Substitutions in an antibody Fv against a sterol carrier protein

Our target was an SCP-2 family sterol carrier protein from an Oceanospirillaceae bacterium.

Here is its sequence: MAVADIMSRLAGAFNADAADDLEATFQFKIDGDDDFYISIADENCTAAVGEHDDPDITMIMDVDTLTAIVSGELDGMQAFMTGRLQAEGDVMLGTRIGQLFDLD

And here is the starting Fv, numbered sequentially along each chain: VH: QVQLVQSGAEVKKPGASVKVSCKASGYNFTKHSINWVRQATGQGLEWMGWMFPKRGRSGYAQKFQGRVTMTRNTSISTAYMELSSLRSEDTAVYYCARLTLLDRNYGPGVLDVWGQGTTVTVSS VL: QSVLTQPPSVSAAPGQKVTISCSGSSSKLEDNLFYWYQQLPGTAPKLLIYSNNKRPSGIPDRFSGSKSGTSATLGITGLQTGDEADYYCGTWYYDDNLGLVFGGGTKLTVL

Predicted starting complex, target first:
Amino acid sequence: MAVADIMSRLAGAFNADAADDLEATFQFKIDGDDDFYISIADENCTAAVGEHDDPDITMIMDVDTLTAIVSGELDGMQAFMTGRLQAEGDVMLGTRIGQLFDLD
Amino acid sequence: QVQLVQSGAEVKKPGASVKVSCKASGYNFTKHSINWVRQATGQGLEWMGWMFPKRGRSGYAQKFQGRVTMTRNTSISTAYMELSSLRSEDTAVYYCARLTLLDRNYGPGVLDVWGQGTTVTVSS
Amino acid sequence: QSVLTQPPSVSAAPGQKVTISCSGSSSKLEDNLFYWYQQLPGTAPKLLIYSNNKRPSGIPDRFSGSKSGTSATLGITGLQTGDEADYYCGTWYYDDNLGLVFGGGTKLTVL
């Protein structure tokens, strides 16, 4: 699954009710494909290709790991604990992804 | 050089609160969470929680939920841990430690730099 | 029960080899990455091994780590009196919340 398709799927799965007053930028650094980021503010979600200049959390993984997480084949917390997903910055913010995005 | 310097020893009575400070230098304080770990005399290490300085967001080990608050003042690069309703079993050395990623392709972050520790004694 | 269990103590003579075990109690740990910390008397812990078997800069190669299933092992060869310390394993562990858990620690005595 290409990053462009993954970005579209994440944007479509956004659960605005779970966001409350969250303001955060999630940077995804993807080995073997484009980097992208997701910004959440005012219960809205936007996605863009590239690097944000001040993300709250940076998540690092290969495209196969990202695909498996988005498809629900791989638990994101398990990926983190086993080292398939690395995080810098506000690491615990990543625990909110399952609430913020209905990925099954 | 990366350094975490903690406030001095504290003696408290049961029921009181303690607030330990942890001043960071030598790196961008807002880019790394600060974790708090305690160690009772002759005992092992016990993780208490973490705080991300940029937003002040924190998460606590379940054992301390409701008694601990972790905060910061970014203008002076200082993290704080406050523990309330102290009991004798809270007597311990309290450490702050920086979470960082040593190698992009390996694992979750690690506690690479630790403060010197702050002894808190709770006595009746 | 403890998530990570270590023997309370081990001992060996200078120049010898010792291993310190760290046993995980849950199958959730089977693919987890393990960490080792050294705590010299009267000091803060220091990172010794990360991600099962990696050494940070400045840690000599006589310290090694390995993992099999839910268990991790720290190896120390060429023991020196300065290695006398407490050694803790650790891992990120998810139950209801994500957190860092430590083993109970192993006191190494160099005789």

All the structures and binding effects I describe were computed by a prediction model, not measured in a laboratory.

The first mutant had tyrosine in place of VH Asn105, in CDR-H3. Following this substitution, the target was predicted to be bound about as well as by the starting design. Asparagine had only grazed target Gln86, whereas tyrosine made a backbone hydrogen bond to it and rested against target Asp31. Those contacts brought no clear benefit, so the starting design remained the template, meaning the best design so far.

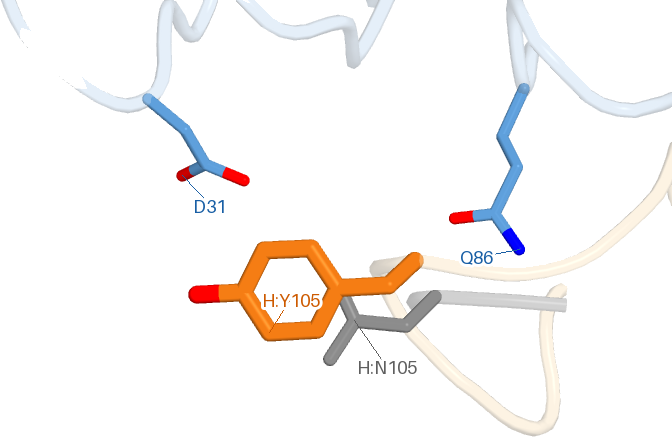
Tyrosine (orange) in place of VH Asn105 (gray), with target Asp31 and Gln86 in blue. Dashes in these pictures mark polar contacts in a single prediction; the text goes by what most predictions agree on, which may be fewer bonds.

Incorporating isoleucine in place of VL Asn32, in CDR-L1, hardly altered predicted affinity. Asparagine had brushed target Gln78, Met81 and Thr82, and the nonpolar isoleucine settled against Met81. However, VL Asp31 lost contact with target Thr82, and VL Trp92 with target Phe80, so gain and loss may have cancelled.

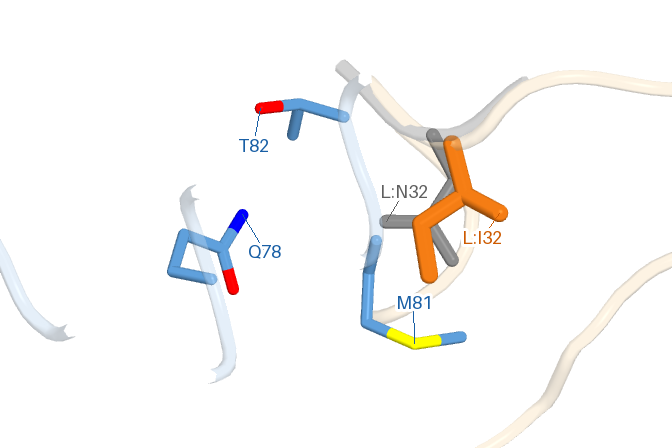
Isoleucine in place of VL Asn32, with target Gln78, Met81 and Thr82.

Putting phenylalanine in place of VH Asn105 made essentially no difference to modelled binding. Like tyrosine, it turned a glancing contact with target Gln86 into a backbone hydrogen bond and reached target Asp31. VH Lys54 also leaned against target Asp56. With or without a hydroxyl, a ring here offered no evident advantage.

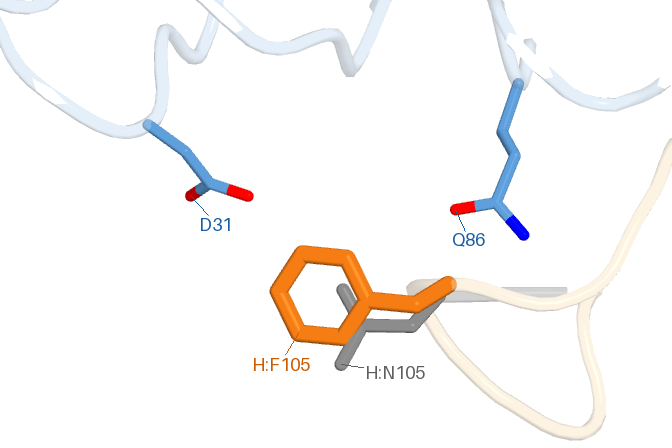
Phenylalanine in place of VH Asn105, with target Asp31 and Gln86.

With lysine in place of VL Leu98, in CDR-L3, the target was predicted to be bound worse than by the template. Leucine had nestled against target Met77, Phe80 and Met81, while lysine found no stable contact. A charged side chain probably suited this hydrophobic patch poorly, and a new contact between VH Leu99 and target Val91 did not compensate. The leucine stayed.

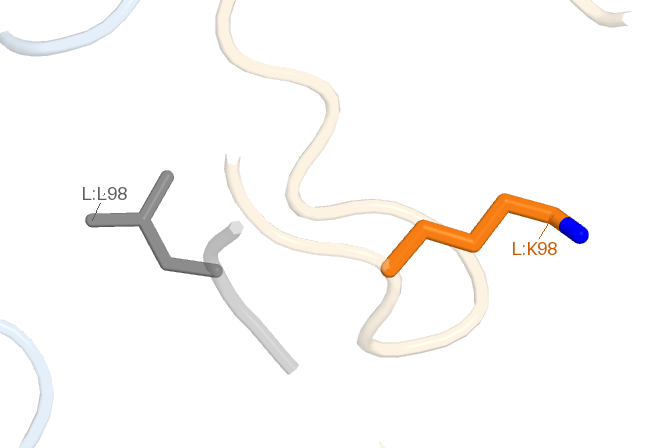
Lysine in place of VL Leu98, with the old binder laid onto the new pose.

Incorporating proline in place of VH Asn105 left computed affinity about the same. Proline kept the faint contact with target Gln86 and added one with Gly83, while VH Lys54 gained a hydrogen bond to the backbone of target Pro55. The loop apparently tolerated a constrained backbone here.

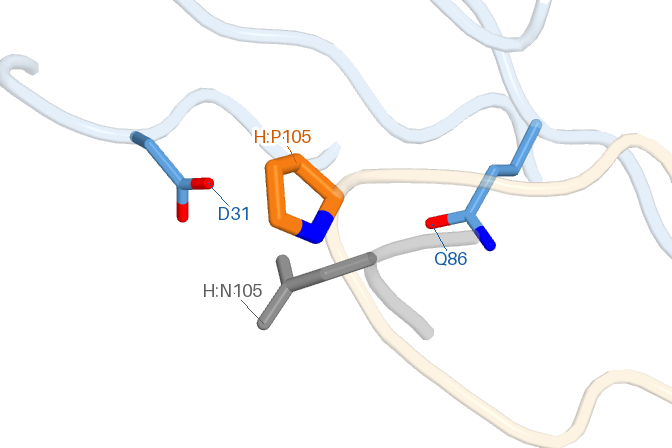
Proline in place of VH Asn105, with target Asp31 and Gln86.

Introducing serine in place of VH Asn105 was expected to make binding no different. Serine skimmed target Gln86, just as asparagine had. Since aromatic, constrained and small polar residues all fared alike, this side chain seemed to contribute little, and the template kept its asparagine.

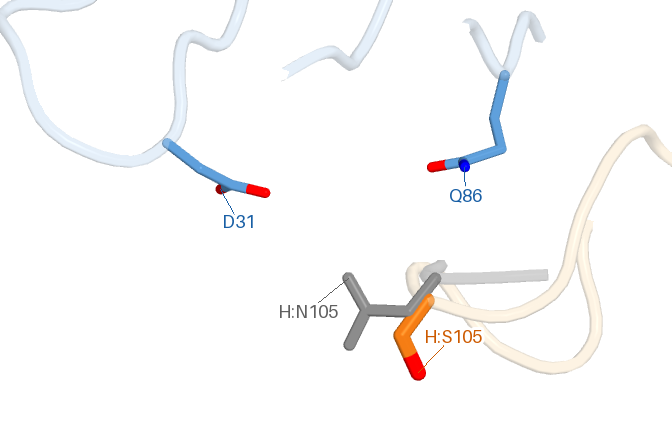
Serine in place of VH Asn105, with target Asp31 and Gln86.

The next mutant carried glycine in place of VH Tyr106, in CDR-H3. Following this substitution, the target was predicted to be bound better than by the template. Tyrosine had made a backbone hydrogen bond to target Gln86, glycine held no lasting contact, and the hydrogen bond between the backbones of VL Leu33 and target Met81 vanished too. So the contacts did not explain the gain. Perhaps glycine relieved crowding or allowed a more favorable loop shape. This mutant became the template.

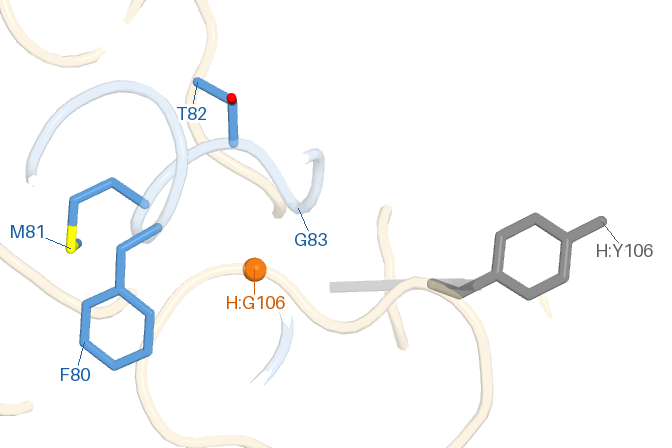
Glycine in place of VH Tyr106, with target Phe80, Met81, Thr82 and Gly83 and the old binder laid onto the new pose.

Incorporating alanine in place of VH Pro108, further along that loop, did not appreciably alter predicted affinity. Both residues lay against target Phe80, suggesting that a small nonpolar side chain sufficed. VL Leu33 regained its backbone bond to target Met81, while VH Arg57 lost touch with target Leu93, and VL Leu98 with target Met81. Proline was retained.

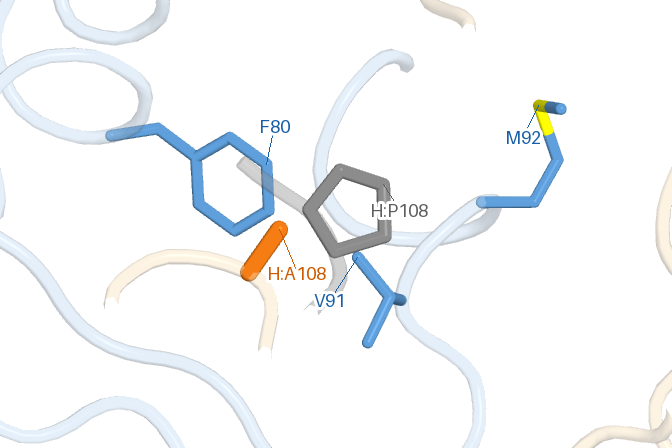
Alanine in place of VH Pro108, with target Phe80, Val91 and Met92.

Putting serine in place of VH Gly106 made modelled binding weaker. Unlike glycine, serine formed a backbone hydrogen bond to target Gln86, and VH Gly107 gained one as well. Added bonds could hardly explain a loss, but serine and tyrosine both lack the backbone freedom of glycine, which may have mattered more. Glycine stayed.

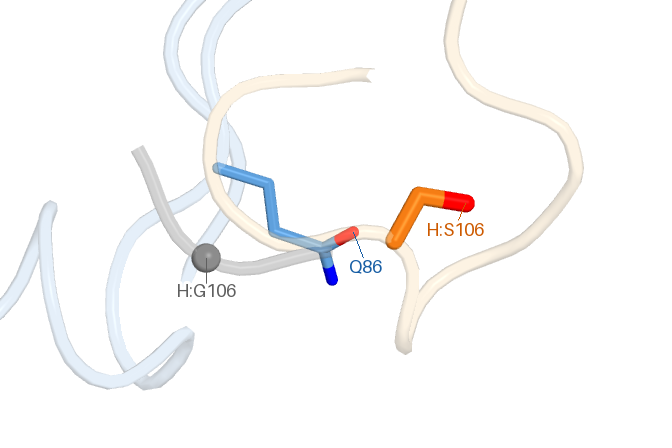
Serine in place of VH Gly106, with target Gln86 and the old binder laid onto the new pose.

With isoleucine in place of VL Leu100, in CDR-L3, the target was predicted to be bound about as well as by the template. Neither isomer engaged the target consistently. The backbone bond between VL Leu33 and target Met81 reappeared without evident benefit, and the substitution was not kept.

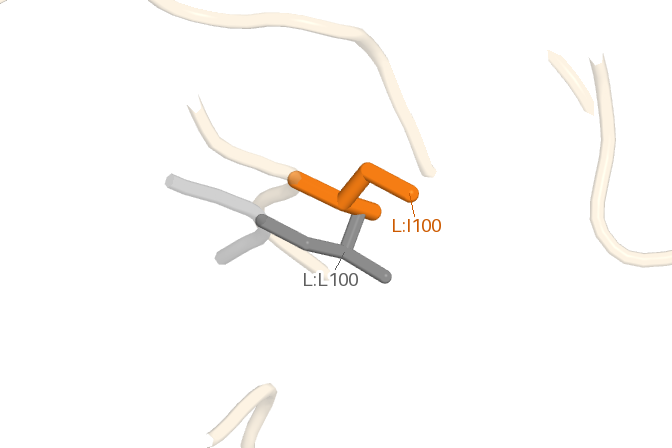
Isoleucine in place of VL Leu100.

Incorporating glutamine in place of VL Leu33, in CDR-L1, left expected affinity much as it was. Leucine had rested on target Thr82, whereas glutamine hydrogen-bonded to that residue's backbone, and VH Trp50 picked up target Val91. Exchanging packing for a polar contact looked like an even trade, and the template stood.

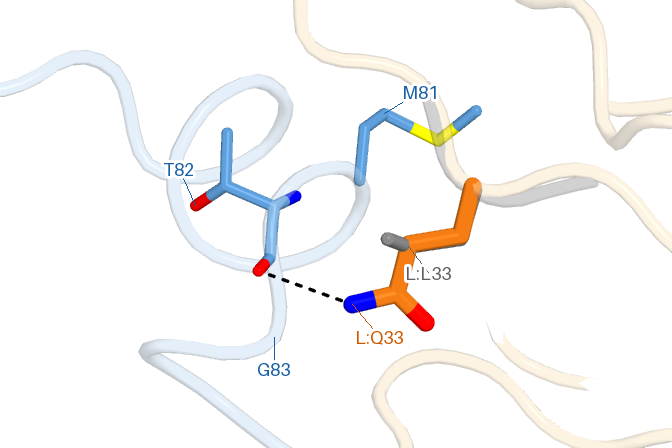
Glutamine in place of VL Leu33, with target Met81, Thr82 and Gly83.

Introducing alanine in place of VH Gly106 weakened predicted binding. Alanine grazed target Gln86, where glycine had no stable contact. Elsewhere, VH Trp50 gained target Val91 and VH Arg57 lost target Leu93. Tyrosine, serine and alanine had now all fallen short of glycine, suggesting that even a methyl group hindered the loop's preferred shape.

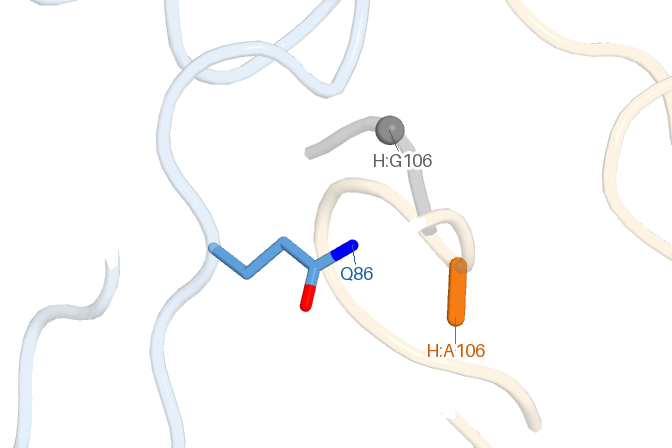
Alanine in place of VH Gly106, with target Gln86 and the old binder laid onto the new pose.

With asparagine in place of VH Phe52, in CDR-H2, the target was expected to be bound about as well as by the template. The ring had lain against target Asp56, Gly89 and Asp90. Asparagine kept the Asp90 contact and hydrogen-bonded to the Gly89 backbone. VH Trp50 also reached target Val91, and VH Lys54 bonded to the backbone of target Pro55. These gains plausibly offset the missing ring, but the template kept phenylalanine.

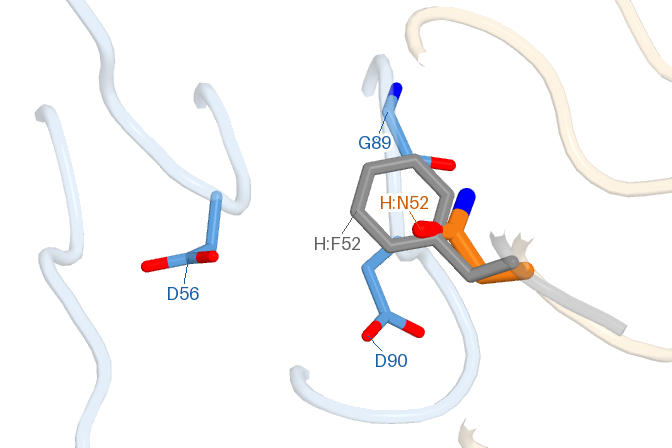
Asparagine in place of VH Phe52, with target Asp56, Gly89 and Asp90.

Incorporating tryptophan in place of VL Tyr93, in CDR-L3, scarcely altered computed affinity. Each made only passing contact with target Met81, so the larger ring apparently found no more surface to cover. Tyrosine remained.

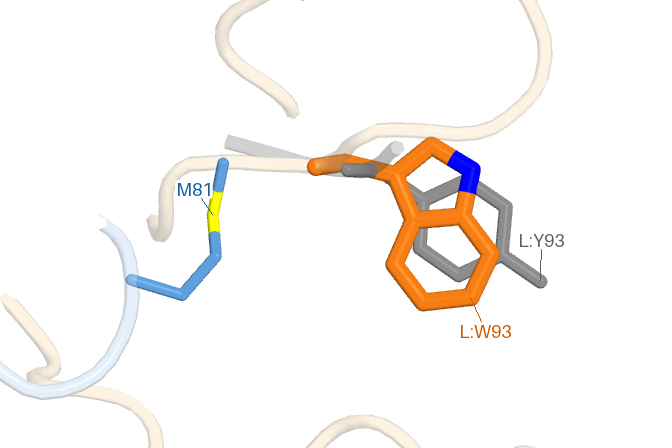
Tryptophan in place of VL Tyr93, with target Met81.

Putting alanine in place of VH Arg57, in CDR-H2, was predicted to make binding weaker. Arginine had stretched along target Asp90 and Leu93 and formed a salt bridge with the aspartate, which alanine hardly reached. VH Arg55 took up a bridge to target Asp90, VH Trp50 met target Val91, and VL Leu33 recovered its backbone bond to target Met81, yet this was not enough. Both the length and the charge of arginine probably mattered, and it stayed.

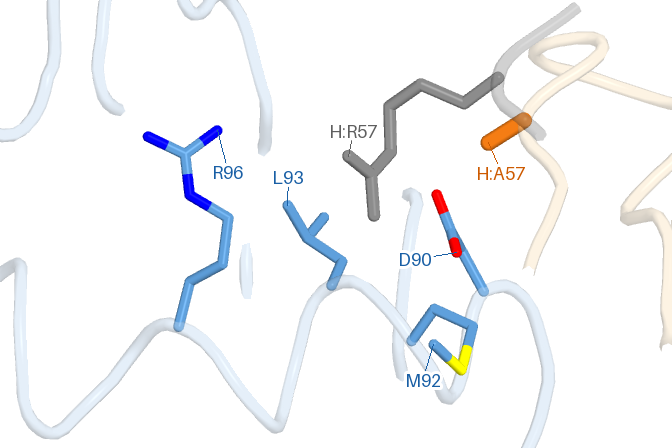
Alanine in place of VH Arg57, with target Asp90, Met92, Leu93 and Arg96.

With phenylalanine in place of VL Leu98, the target was predicted to be bound worse than by the template. In this template, leucine touched target Phe80, Met81, Met92 and Thr95, and phenylalanine exchanged Thr95 for Met77. VH Lys54 gained a bond to the backbone of target Pro55, but VH Leu101 came away from target Gln86 and Glu88. The bulkier ring may have disturbed the wider fit, so hydrophobicity alone seemed insufficient. Leucine was kept.

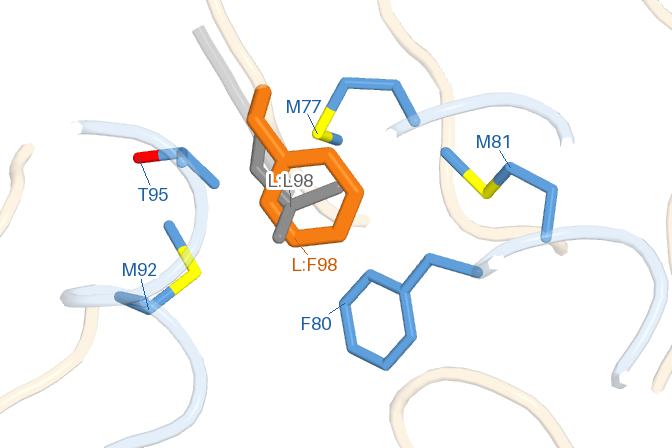
Phenylalanine in place of VL Leu98, with target Met77, Phe80, Met81, Met92 and Thr95.

Incorporating serine in place of VH Gly109, in CDR-H3, boosted predicted affinity. Glycine had made no persistent contact, while serine hydrogen-bonded to the backbone of target Ala87, in a strand. VH Gly107 gained a backbone bond to neighboring target Gln86, and VH Trp50 met target Val91. Serine may have fastened the loop along the strand, outweighing a new approach of like charges between VH Arg104 and target Lys29. This mutant became the template.

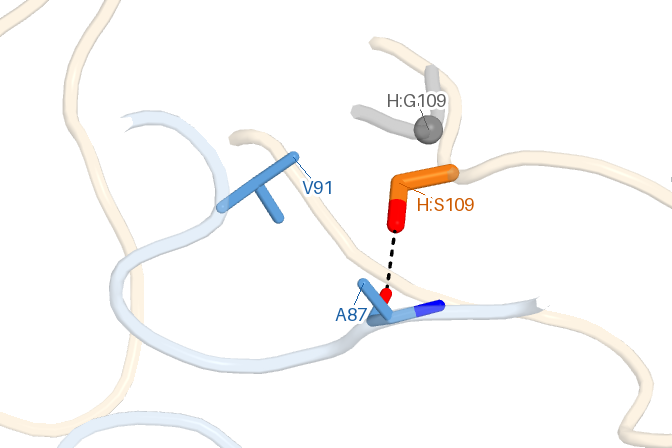
Serine in place of VH Gly109, with target Ala87 and Val91.

Introducing glutamine in place of VL Lys54, in CDR-L2, made no real difference to modelled binding. Neither residue held onto the target. VH Arg104 no longer sat close to target Lys29, but that brought no clear gain, and the template was unchanged.

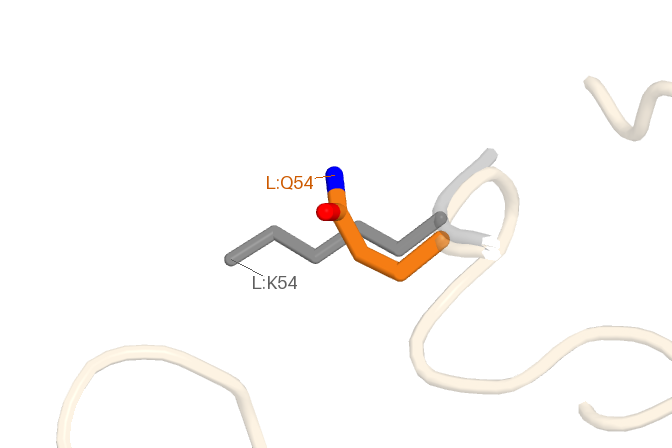
Glutamine in place of VL Lys54.

The best design overall thus carried glycine in place of VH Tyr106 and serine in place of VH Gly109. It was predicted to bind far better than the starting design, and its interface was modelled with confidence.

Here is its sequence: VH: QVQLVQSGAEVKKPGASVKVSCKASGYNFTKHSINWVRQATGQGLEWMGWMFPKRGRSGYAQKFQGRVTMTRNTSISTAYMELSSLRSEDTAVYYCARLTLLDRNGGPSVLDVWGQGTTVTVSS VL: QSVLTQPPSVSAAPGQKVTISCSGSSSKLEDNLFYWYQQLPGTAPKLLIYSNNKRPSGIPDRFSGSKSGTSATLGITGLQTGDEADYYCGTWYYDDNLGLVFGGGTKLTVL

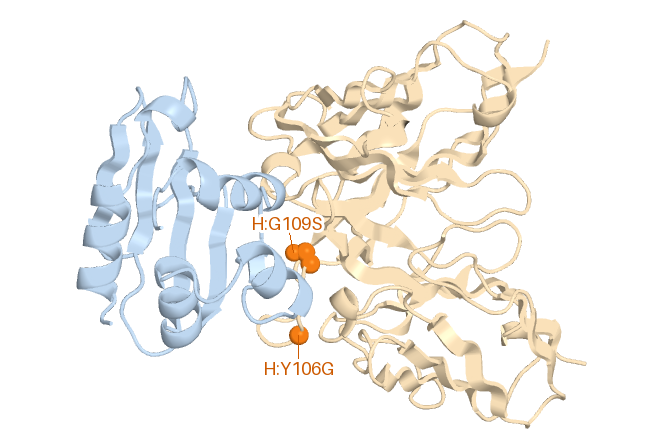
The whole final complex, with the target pale blue, the binder pale orange and the substitutions at VH 106 and 109 as orange spheres.

So what did the predictions favor? Along the target strand from Gln86 to Glu88, they favored a CDR-H3 with glycine at VH 106 and a small hydrogen-bonding serine at VH 109. In that arrangement, the backbones of VH Asp103, Arg104 and Gly107 bonded to target Gln86, VH Leu101 covered the strand, and VH Arg104 formed a salt bridge with target Glu88.

Opposite the target's acidic Asp54, Asp56 and Asp90, the models placed positive side chains: VH Lys31, Lys54, Arg55 and Arg57, although only the last was tested. The target's hydrophobic surface took nonpolar partners. VL Trp92, Tyr94 and Leu98 and VH Pro108 covered the patch formed by target Met77, Phe80 and Met81, while VH Trp50 and Leu99 covered target Val91 and Met92 between them.

The predictions argued against a side chain at VH 106, shortening VH Arg57 to alanine, and either a charged lysine or a bulky phenylalanine at VL 98. They tolerated the alternatives tried at VH 52, 105 and 108 and at VL 32, 33, 54, 93 and 100, where a new contact alone was never enough to improve expected binding.